Student: The target is the actinorhodin polyketide synthase acyl carrier protein from Catellatospora: MSTMSEFTIEDVRRVLRDVAGASSVDLDGDISQTSFADLGYDSLALLETTARLQRDLSIKLPDDAVLAIRTPAQLIDLVGTARSVRS
The starting design is an antibody Fv, numbered sequentially along each chain: VH: EVQLVQSGAELKKPGESLKISCKASGYINLVVWMVWVRQMPGEGLEWMGSIYVVLSVTRYSLSFEGRVTFSVDKSTTTAYLQWSSLKVSDSAIYYCARKEDYLRKDSALDPWGQGTLVTVSS VL: DIVMTQSPSSLSASVGDRVTITCRASQSISNKLNWYQQKPGKAPKVLIYAASSRQSGIPSRFSGSGSGSHFTLTISSLQPEDFATYYCQEYSSKDSITFGQGTKVEIK

Folding the sequences together gives this model.
């Protein structure tokens, strides 16, 4: 994926598969509305995921945004919107 | 459960500035869009634009870009709609509403604020 | 962008009548359509989302159907409390929202 292409559910799957502490949960289904907790990812794994995304995509996410996301759909919207306002 | 409470009715003269508010209370998630909707007397609902609360990113409809300003105070979860110079044609009811991310299957505008009546007359 | 056209603009009907309101999009919006009810002096309330899914608490006499560019809202047996204006609204893009012009339903 280029850094200028849309951030998608498949990108979320990729990052979640890479994050330490993730369980063997089937990520190939419709996970967009399933909470990260129900996917087996605790708050530490989510903090690692968002920190990695900020570095890899050269975006900044406010701490309160990182603490507020619950689902892949929210993460996609947050990341996509944050990328749309970069200069 | 989230509630949106809007500021009270306004009586203004042409040329005056105005800032009206929409405060979210209850369980608050900042990863939402706050939407502004105008309803002129006897007319339908008209989307003015939206603001993504957590990032303060704005999207204006073409009809309203340059004519109003949206802002948000995340610490109080309050969205604002602002005019620098009101016209008589701005007389209307103004609603705020919440929209969760657009990828949700059930992405309706819910809840809505109660509306703010703005009357601009000489 | 997308134009949403409702018909009829208004109608009069008796209690117990079946009422159908249509909404047409100028391009395909899949099932990304909501229906709202607005009573005089009140904020709109969502009835139907995703074209056909009834919002929690909405009576079963309200139903939605359609996909693509043609959608209907049906009230199977009109009640006195259904006097209101009904709006469709598309959400096919995160960058914009479009409402239909509304349909006023008056009870005879």
């Amino acid at each position: 994926m280029s850094t200028m292409s849309e951030f998608t559910i498949e990108d979320v799957r990729r990052v979640l598969r890479d994050v330490a502490g993730a369980s063997s949960v089937d990520l190939d289904g419709d996970i967009s509305q399933t909470s990260f907790a129900d996917l087996g990812y605790d708050s530490l794994a989510l903090l690692e995921t968002t920190a990695r995304l900020q570095r890899d995509l050269s975006i900044k996410l406010p701490d309160d945004a990182v603490l507020a996301i619950r689902t892949p759909a929210q993460l996609i919207d947050l990341v996509g919107t944050a990328r749309s306002v970069r200069s | 459960e989230v509630q949106l409470v809007q500021s009270g009715a306004e009586l203004k003269k042409p040329g005056e500035s105005l800032k009206i508010s929409c405060k979210a209370s209850g369980y608050i998630n900042l990863v939402v869009w706050m939407v502004w909707v105008r309803q002129m007397p006897g007319e339908g609902l008209e989307w003015m634009g939206s603001i993504y609360v957590v990032l303060s990113v704005t999207r204006y409809s073409l009809s309203f870009e340059g004519r109003v300003t949206f802002s948000v105070d995340k610490s109080t979860t309050t969205a604002y709609l602002q005019w620098s110079s009101l016209k008589v044609s701005d007389s209307a009811i103004y609603y705020c509403a919440r929209k969760e991310d657009y990828l949700r299957k059930d992405s309706a505008l819910d809840p809505w604020g109660q509306g703010t009546l703005v009357t601009v007359s000489s | 962008d997308i134009v949403m056209t409702q018909s009829p603009s208004s109608l009069s009907a008796s209690v117990g009548d079946r009422v159908t309101i249509t909404c047409r999009a100028s391009q395909s919006i899949s099932n990304k359509l909501n229906w709202y009810q607005q009573k005089p002096g009140k904020a709109p309330k969502v009835l139907i989302y995703a074209a056909s899914s009834r919002q929690s608490g909405i009576p079963s006499r309200f139903s939605g159907s359609g996909s693509g560019s043609h959608f209907t809202l049906t009230i199977s047996s009109l009640q006195p409390e259904d006097f209101a204006t009904y709006y469709c609204q598309e959400y096919s893009s995160k960058d914009s929202i479009t409402f239909g012009q509304g349909t006023k339903v008056e009870i005879k």
How does it sit on the target?

Tutor: All structures and outcomes here are computed predictions, not laboratory measurements. The heavy-chain loops cover a mostly helical surface. Heavy-chain Val31 rests on target Ala68, Ile69 and Gln74, while heavy-chain Tyr52, Leu55 and Val57 gather around target Thr81. Heavy-chain Asp101 and Leu103 meet target Asp77 and Ile76, respectively, and heavy-chain Lys74 forms a salt bridge with target Asp64.

Student: What happens with heavy-chain V54G and D101Q?

Tutor: The mutant underperforms the start in silico. Heavy-chain Val54 and Asp101 normally touch target Ala65 and Asp77. Glycine may sacrifice packing and loosen the loop, but the mutant cannot be placed reliably. The start remains the running best.

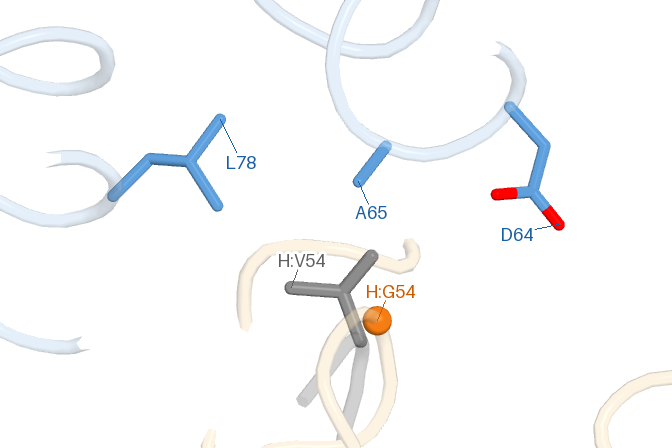
Heavy-chain V54G near target Asp64, Ala65 and Leu78, with the old side chain gray, the new orange and the target's residues blue. Here and below, any dashes link polar atoms that lie close in one sampled model; only those that persist from model to model count as bonds in the text.

Student: And heavy-chain V31I with light-chain D95W?

Tutor: Predicted affinity is far higher, and both changes are kept. Heavy-chain Ile31 lies against target Ala68 and Ile69. Light-chain Trp95 reaches target Ser84, where aspartate has no steady contact, and light-chain Lys94 gains a salt bridge to target Asp77. Extra nonpolar surface and less negative charge plausibly suit this acidic target, though neither change is isolated.

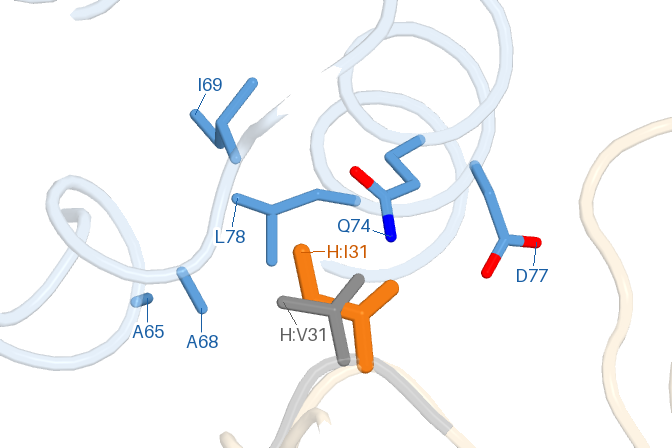
Heavy-chain V31I beside target Ala68, Ile69 and Gln74.

Student: What about heavy-chain I31Y and Y102F?

Tutor: That pair is far inferior to the running best by the score. Beforehand, heavy-chain Ile31 touches target Ala68 and Ile69, and heavy-chain Tyr102 touches target Ala73 and Gln74. A ring at 31 may be too bulky, but the new contacts are uncertain.

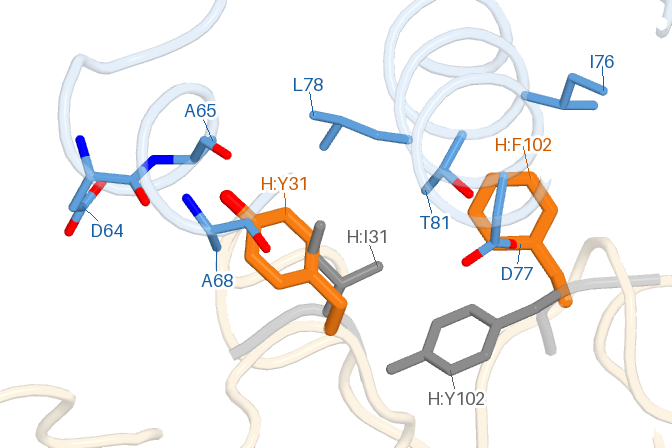
Heavy-chain I31Y and Y102F, overlaid on the earlier pose, near target Ala65, Ala68 and Asp77.

Student: How do heavy-chain Y52F and L103V fare?

Tutor: This mutant outperforms the running best in silico and replaces it. Heavy-chain Phe52 loses tyrosine's hydrogen bond to target Asp77 but still covers target Asp77, Leu78 and Thr81. Heavy-chain Trp33 now bonds to that aspartate and touches the threonine, perhaps compensating. Heavy-chain Val103 meets target Ala73 as well as Ile76, while the light-chain Lys94 salt bridge disappears.

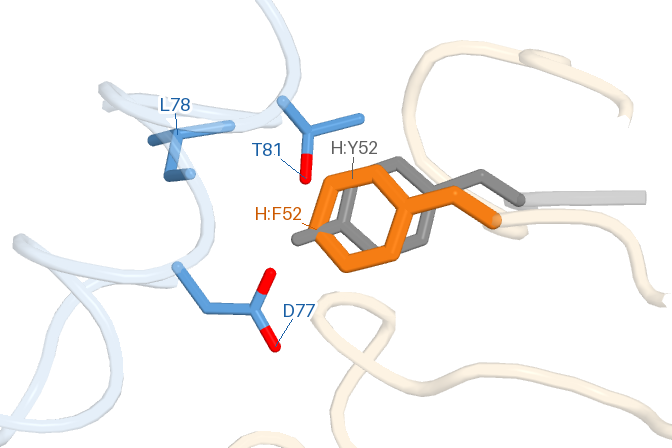
Heavy-chain Y52F against target Asp77, Leu78 and Thr81.

Student: What of heavy-chain F52G with V57F?

Tutor: Predicted affinity is much lower. Glycine removes the ring covering target Asp77, Leu78 and Thr81, while phenylalanine enlarges a side chain beside target Thr81 and Val85. A cavity and crowding are both plausible, but no dependable pose emerges.

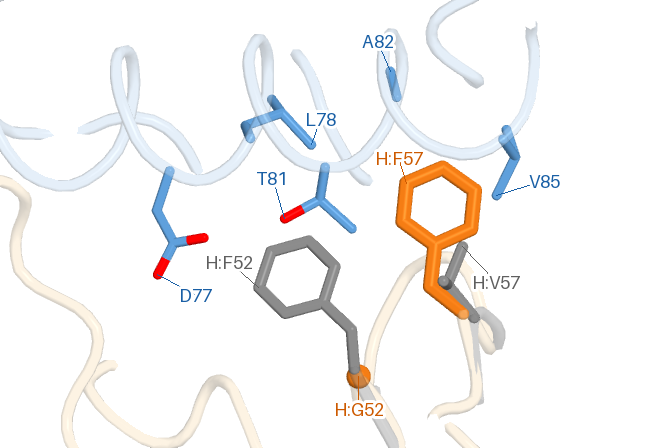
Heavy-chain F52G and V57F, overlaid on the earlier pose, near target Leu78, Thr81 and Val85.

Student: And heavy-chain I31V with V57F?

Tutor: It underperforms badly in silico. Heavy-chain Phe57 retains target Thr81 and Val85, but heavy-chain Val31 trades target Ala68 and Ile69 for Leu78, keeping Gln74. Hydrogen bonds vanish between heavy-chain Asn29 and the target Ala68 backbone, and between heavy-chain Trp33 and target Asp77, suggesting that their loop shifts.

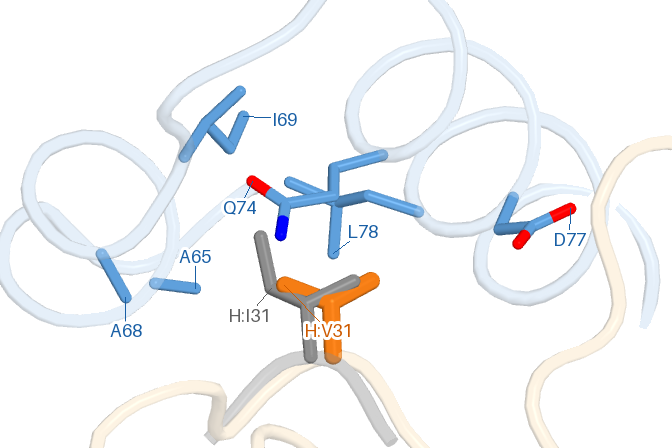
Heavy-chain I31V among target Ala68, Ile69, Gln74 and Leu78.

Student: What do heavy-chain I31F and light-chain K94P do?

Tutor: By the score, the mutant is far inferior. Heavy-chain Ile31 nestles against target Ala68, Ile69 and Gln74, whereas light-chain Lys94 only grazes target Glu6 and Gly80. The replacements have no trustworthy placement, so an oversized ring or a proline-distorted loop is only a guess.

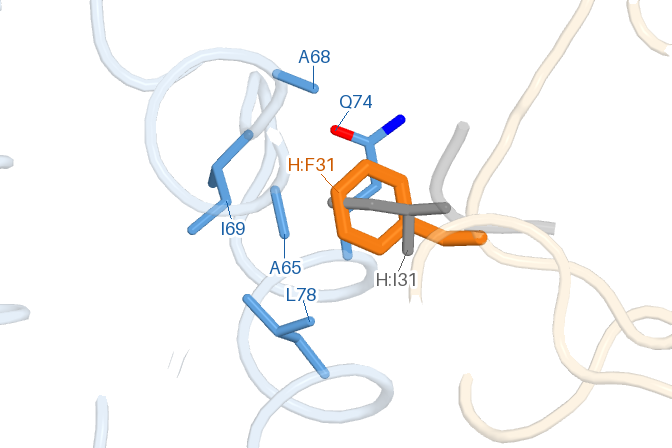
Heavy-chain I31F beside target Ala68, Ile69 and Gln74.

Student: Suppose the changes are heavy-chain I31V and F52Y?

Tutor: Predicted affinity is far lower. Heavy-chain Val31 keeps target Ile69 and Gln74 but loses Ala68. Heavy-chain Tyr52 covers the same residues as phenylalanine, and heavy-chain Tyr102 gains contact with target Asp77. These modest differences hardly explain so large a drop.

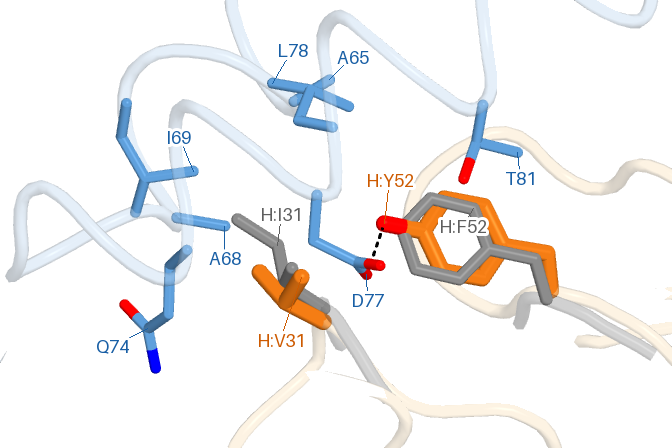
Heavy-chain I31V and F52Y with target Ala68, Ile69, Asp77 and Thr81.

Student: How about heavy-chain I31P and R104I?

Tutor: In silico, it underperforms by a wide margin. The original residues touch the target's Ala68 patch and Gln33, respectively, and the mutant's arrangement is unresolved. Proline may bend its loop, and isoleucine lacks arginine's long polar reach.

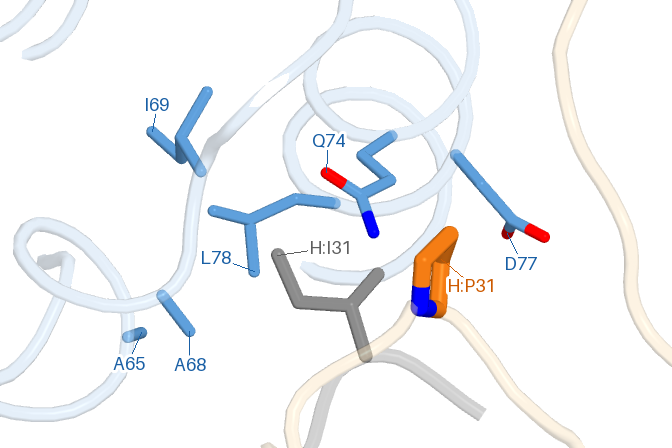
Heavy-chain I31P, overlaid on the earlier pose, near target Ala68, Ile69 and Gln74.

Student: And heavy-chain W33E with R59Y?

Tutor: This one is greatly inferior by the score. In the running best, heavy-chain Trp33 and Arg59 hydrogen-bond to target Asp77 and Ser84, respectively. Glutamate would put a negative charge near that aspartate, although no reliable structure confirms repulsion.

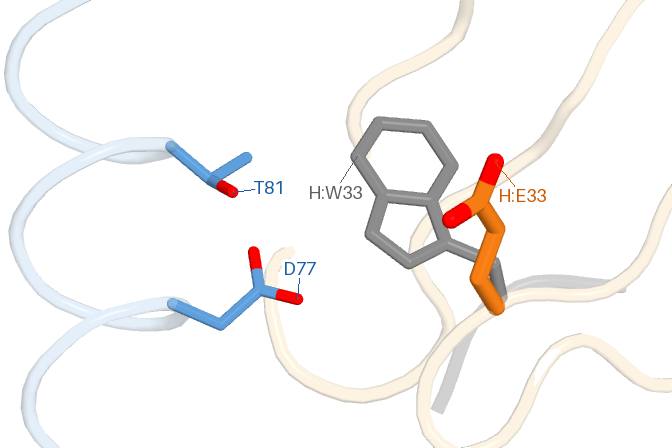
Heavy-chain W33E, overlaid on the earlier pose, near target Asp77 and Thr81.

Student: What comes of heavy-chain D101N and V103L?

Tutor: The mutant is superior by the score and becomes the running best. Heavy-chain Asp101 holds a like charge close to target Asp77. Neutral asparagine instead hydrogen-bonds to it and to the target Ala73 backbone. Heavy-chain Leu103 keeps target Ile76 but gives up Ala73. Relieved repulsion is a reasonable explanation, though the changes come together.

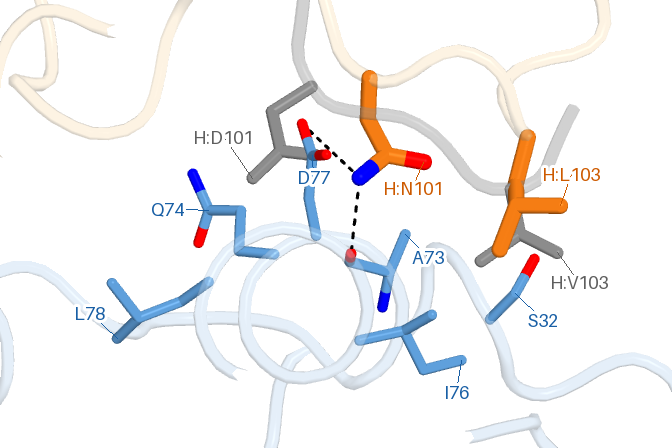
Heavy-chain D101N and V103L beside target Ala73, Ile76 and Asp77.

Student: What about heavy-chain L30Y and Y102V?

Tutor: Predicted affinity is much lower. Heavy-chain Leu30 brushes target Asp64, while its replacement finds no lasting partner. Heavy-chain residue 102 only skims target Asp77 either way. The contacts do not explain the loss.

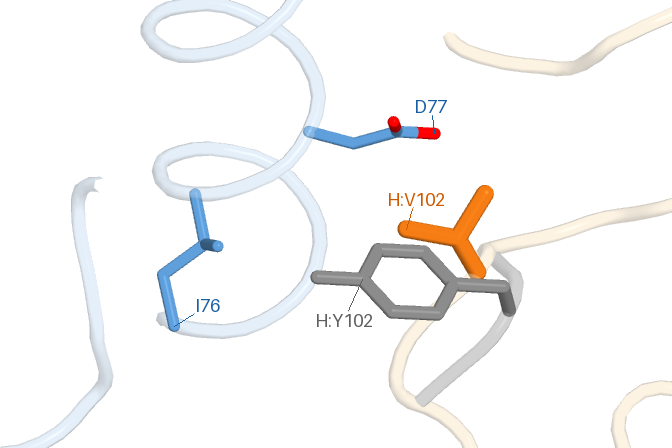
Heavy-chain Y102V near target Ile76 and Asp77.

Student: And heavy-chain R59N with L103Y?

Tutor: Predicted affinity is about unchanged, so the running best stays. Heavy-chain Asn59 loses arginine's hydrogen bond to target Ser84, and heavy-chain Tyr103 rests on target Ile76 as leucine does. That bond may be dispensable, or the changes may offset each other.

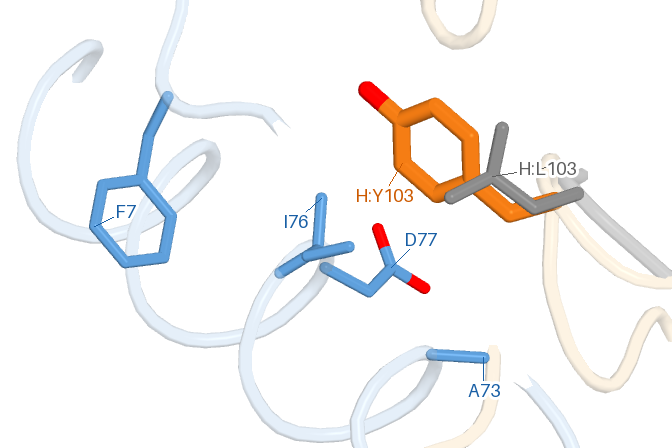
Heavy-chain L103Y near target Phe7, Ala73 and Ile76.

Student: How do heavy-chain V57F and L103F compare?

Tutor: They underperform the running best in silico. Heavy-chain Phe57 still meets target Thr81 and Val85, and heavy-chain Phe103 spreads from target Ile76 onto Asp77 and Gly80. Heavy-chain Asn101 loses its bond to that aspartate, which may outweigh the added packing.

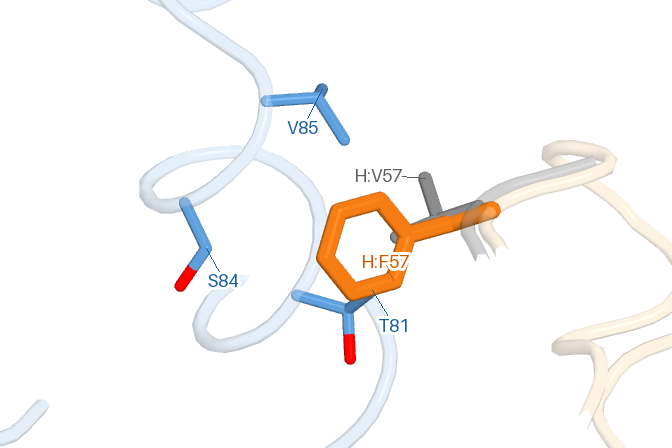
Heavy-chain V57F beside target Thr81, Ser84 and Val85.

Student: What happens with heavy-chain I31V and L103Y?

Tutor: The result is inferior by the score. Both positions keep their partners, but heavy-chain Asn101 loses its hydrogen bonds to target Ala73 and Asp77. A new bond from the heavy-chain Tyr102 backbone to target Asp77 apparently does not compensate.

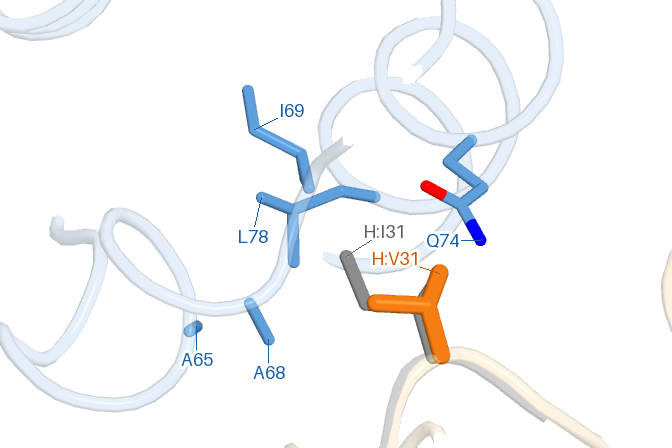
Heavy-chain I31V against target Ala68, Ile69 and Gln74.

Student: And heavy-chain I31V with N101V?

Tutor: It underperforms heavily in silico. Heavy-chain Val31 keeps isoleucine's neighbors. Heavy-chain Val101 touches target Ala73, Gln74 and Asp77, but its side chain cannot make asparagine's hydrogen bonds. That loss may contribute, even though the heavy-chain Tyr102 backbone bonds to target Asp77.

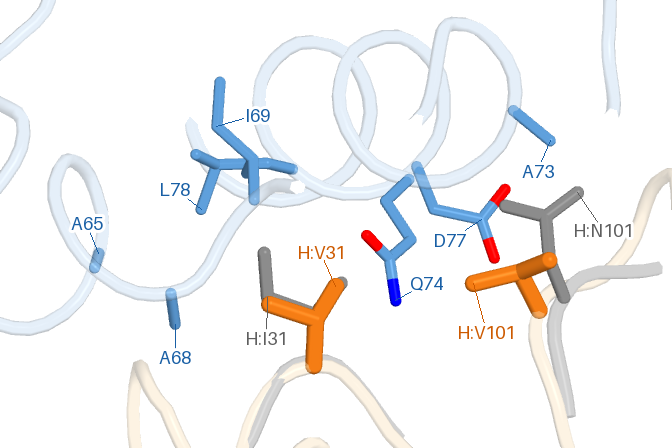
Heavy-chain I31V and N101V with target Ile69, Ala73, Gln74 and Asp77.

Student: What of heavy-chain N29R and I31P?

Tutor: Predicted affinity is far lower. Heavy-chain Asn29 ordinarily hydrogen-bonds to the target Ala68 backbone, with heavy-chain Ile31 packed alongside. A long arginine and a rigid proline could upset that arrangement, but where they settle is unclear.

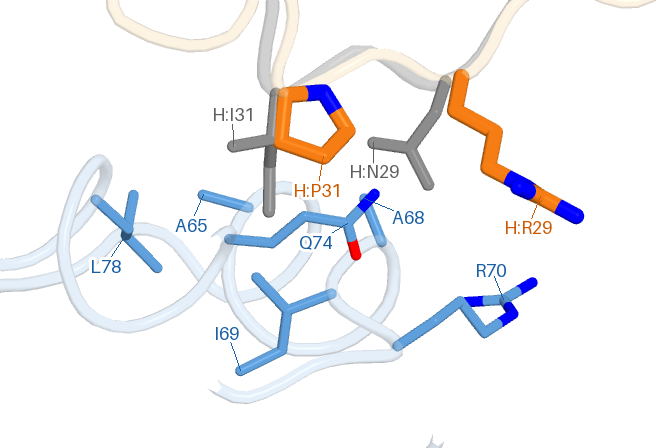
Heavy-chain N29R and I31P, overlaid on the earlier pose, near target Ala68, Ile69 and Arg70.

Student: Which design is best overall?

Tutor: The one carrying heavy-chain V31I, Y52F and D101N with light-chain D95W, and leucine restored at heavy-chain 103. It is far superior to the start by the score, and its interface is confidently predicted: VH: EVQLVQSGAELKKPGESLKISCKASGYINLIVWMVWVRQMPGEGLEWMGSIFVVLSVTRYSLSFEGRVTFSVDKSTTTAYLQWSSLKVSDSAIYYCARKENYLRKDSALDPWGQGTLVTVSS VL: DIVMTQSPSSLSASVGDRVTITCRASQSISNKLNWYQQKPGKAPKVLIYAASSRQSGIPSRFSGSGSGSHFTLTISSLQPEDFATYYCQEYSSKWSITFGQGTKVEIK

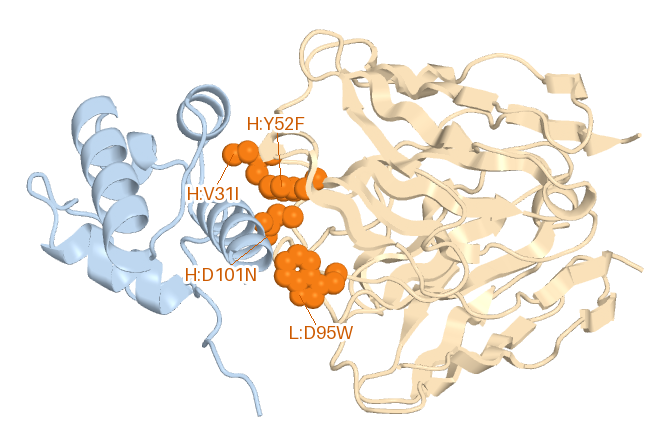
The final complex, with the target pale blue, the binder pale orange and side chains that differ from the start as orange spheres.

Student: So what does this target want from a binder?

Tutor: The predictions favor fitted nonpolar packing along its helices, with neutral hydrogen-bond donors around target Asp77. Heavy-chain Trp33 and Asn101 supply those donors. Heavy-chain Ile31 fits the target's Ala68 and Ile69 patch, and heavy-chain Phe52, Leu55 and Val57 cover the stretch from target Leu78 to Val85, joined by light-chain Trp95 at target Thr81 and Ser84. Heavy-chain 103 covers target Ile76 and seems more tolerant, with leucine, valine and tyrosine all appearing in competitive designs.

The predictions disfavor acidic side chains at heavy-chain 33 and 101, valine at 101, glycine at 52 or 54, and phenylalanine at 57. Every mutant replacing heavy-chain Ile31, whether with valine, proline or an aromatic ring, also has lower predicted affinity. Because the changes come in pairs, these preferences are inferences, but they point toward keeping that isoleucine and offering target Asp77 hydrogen bonds without a nearby negative charge.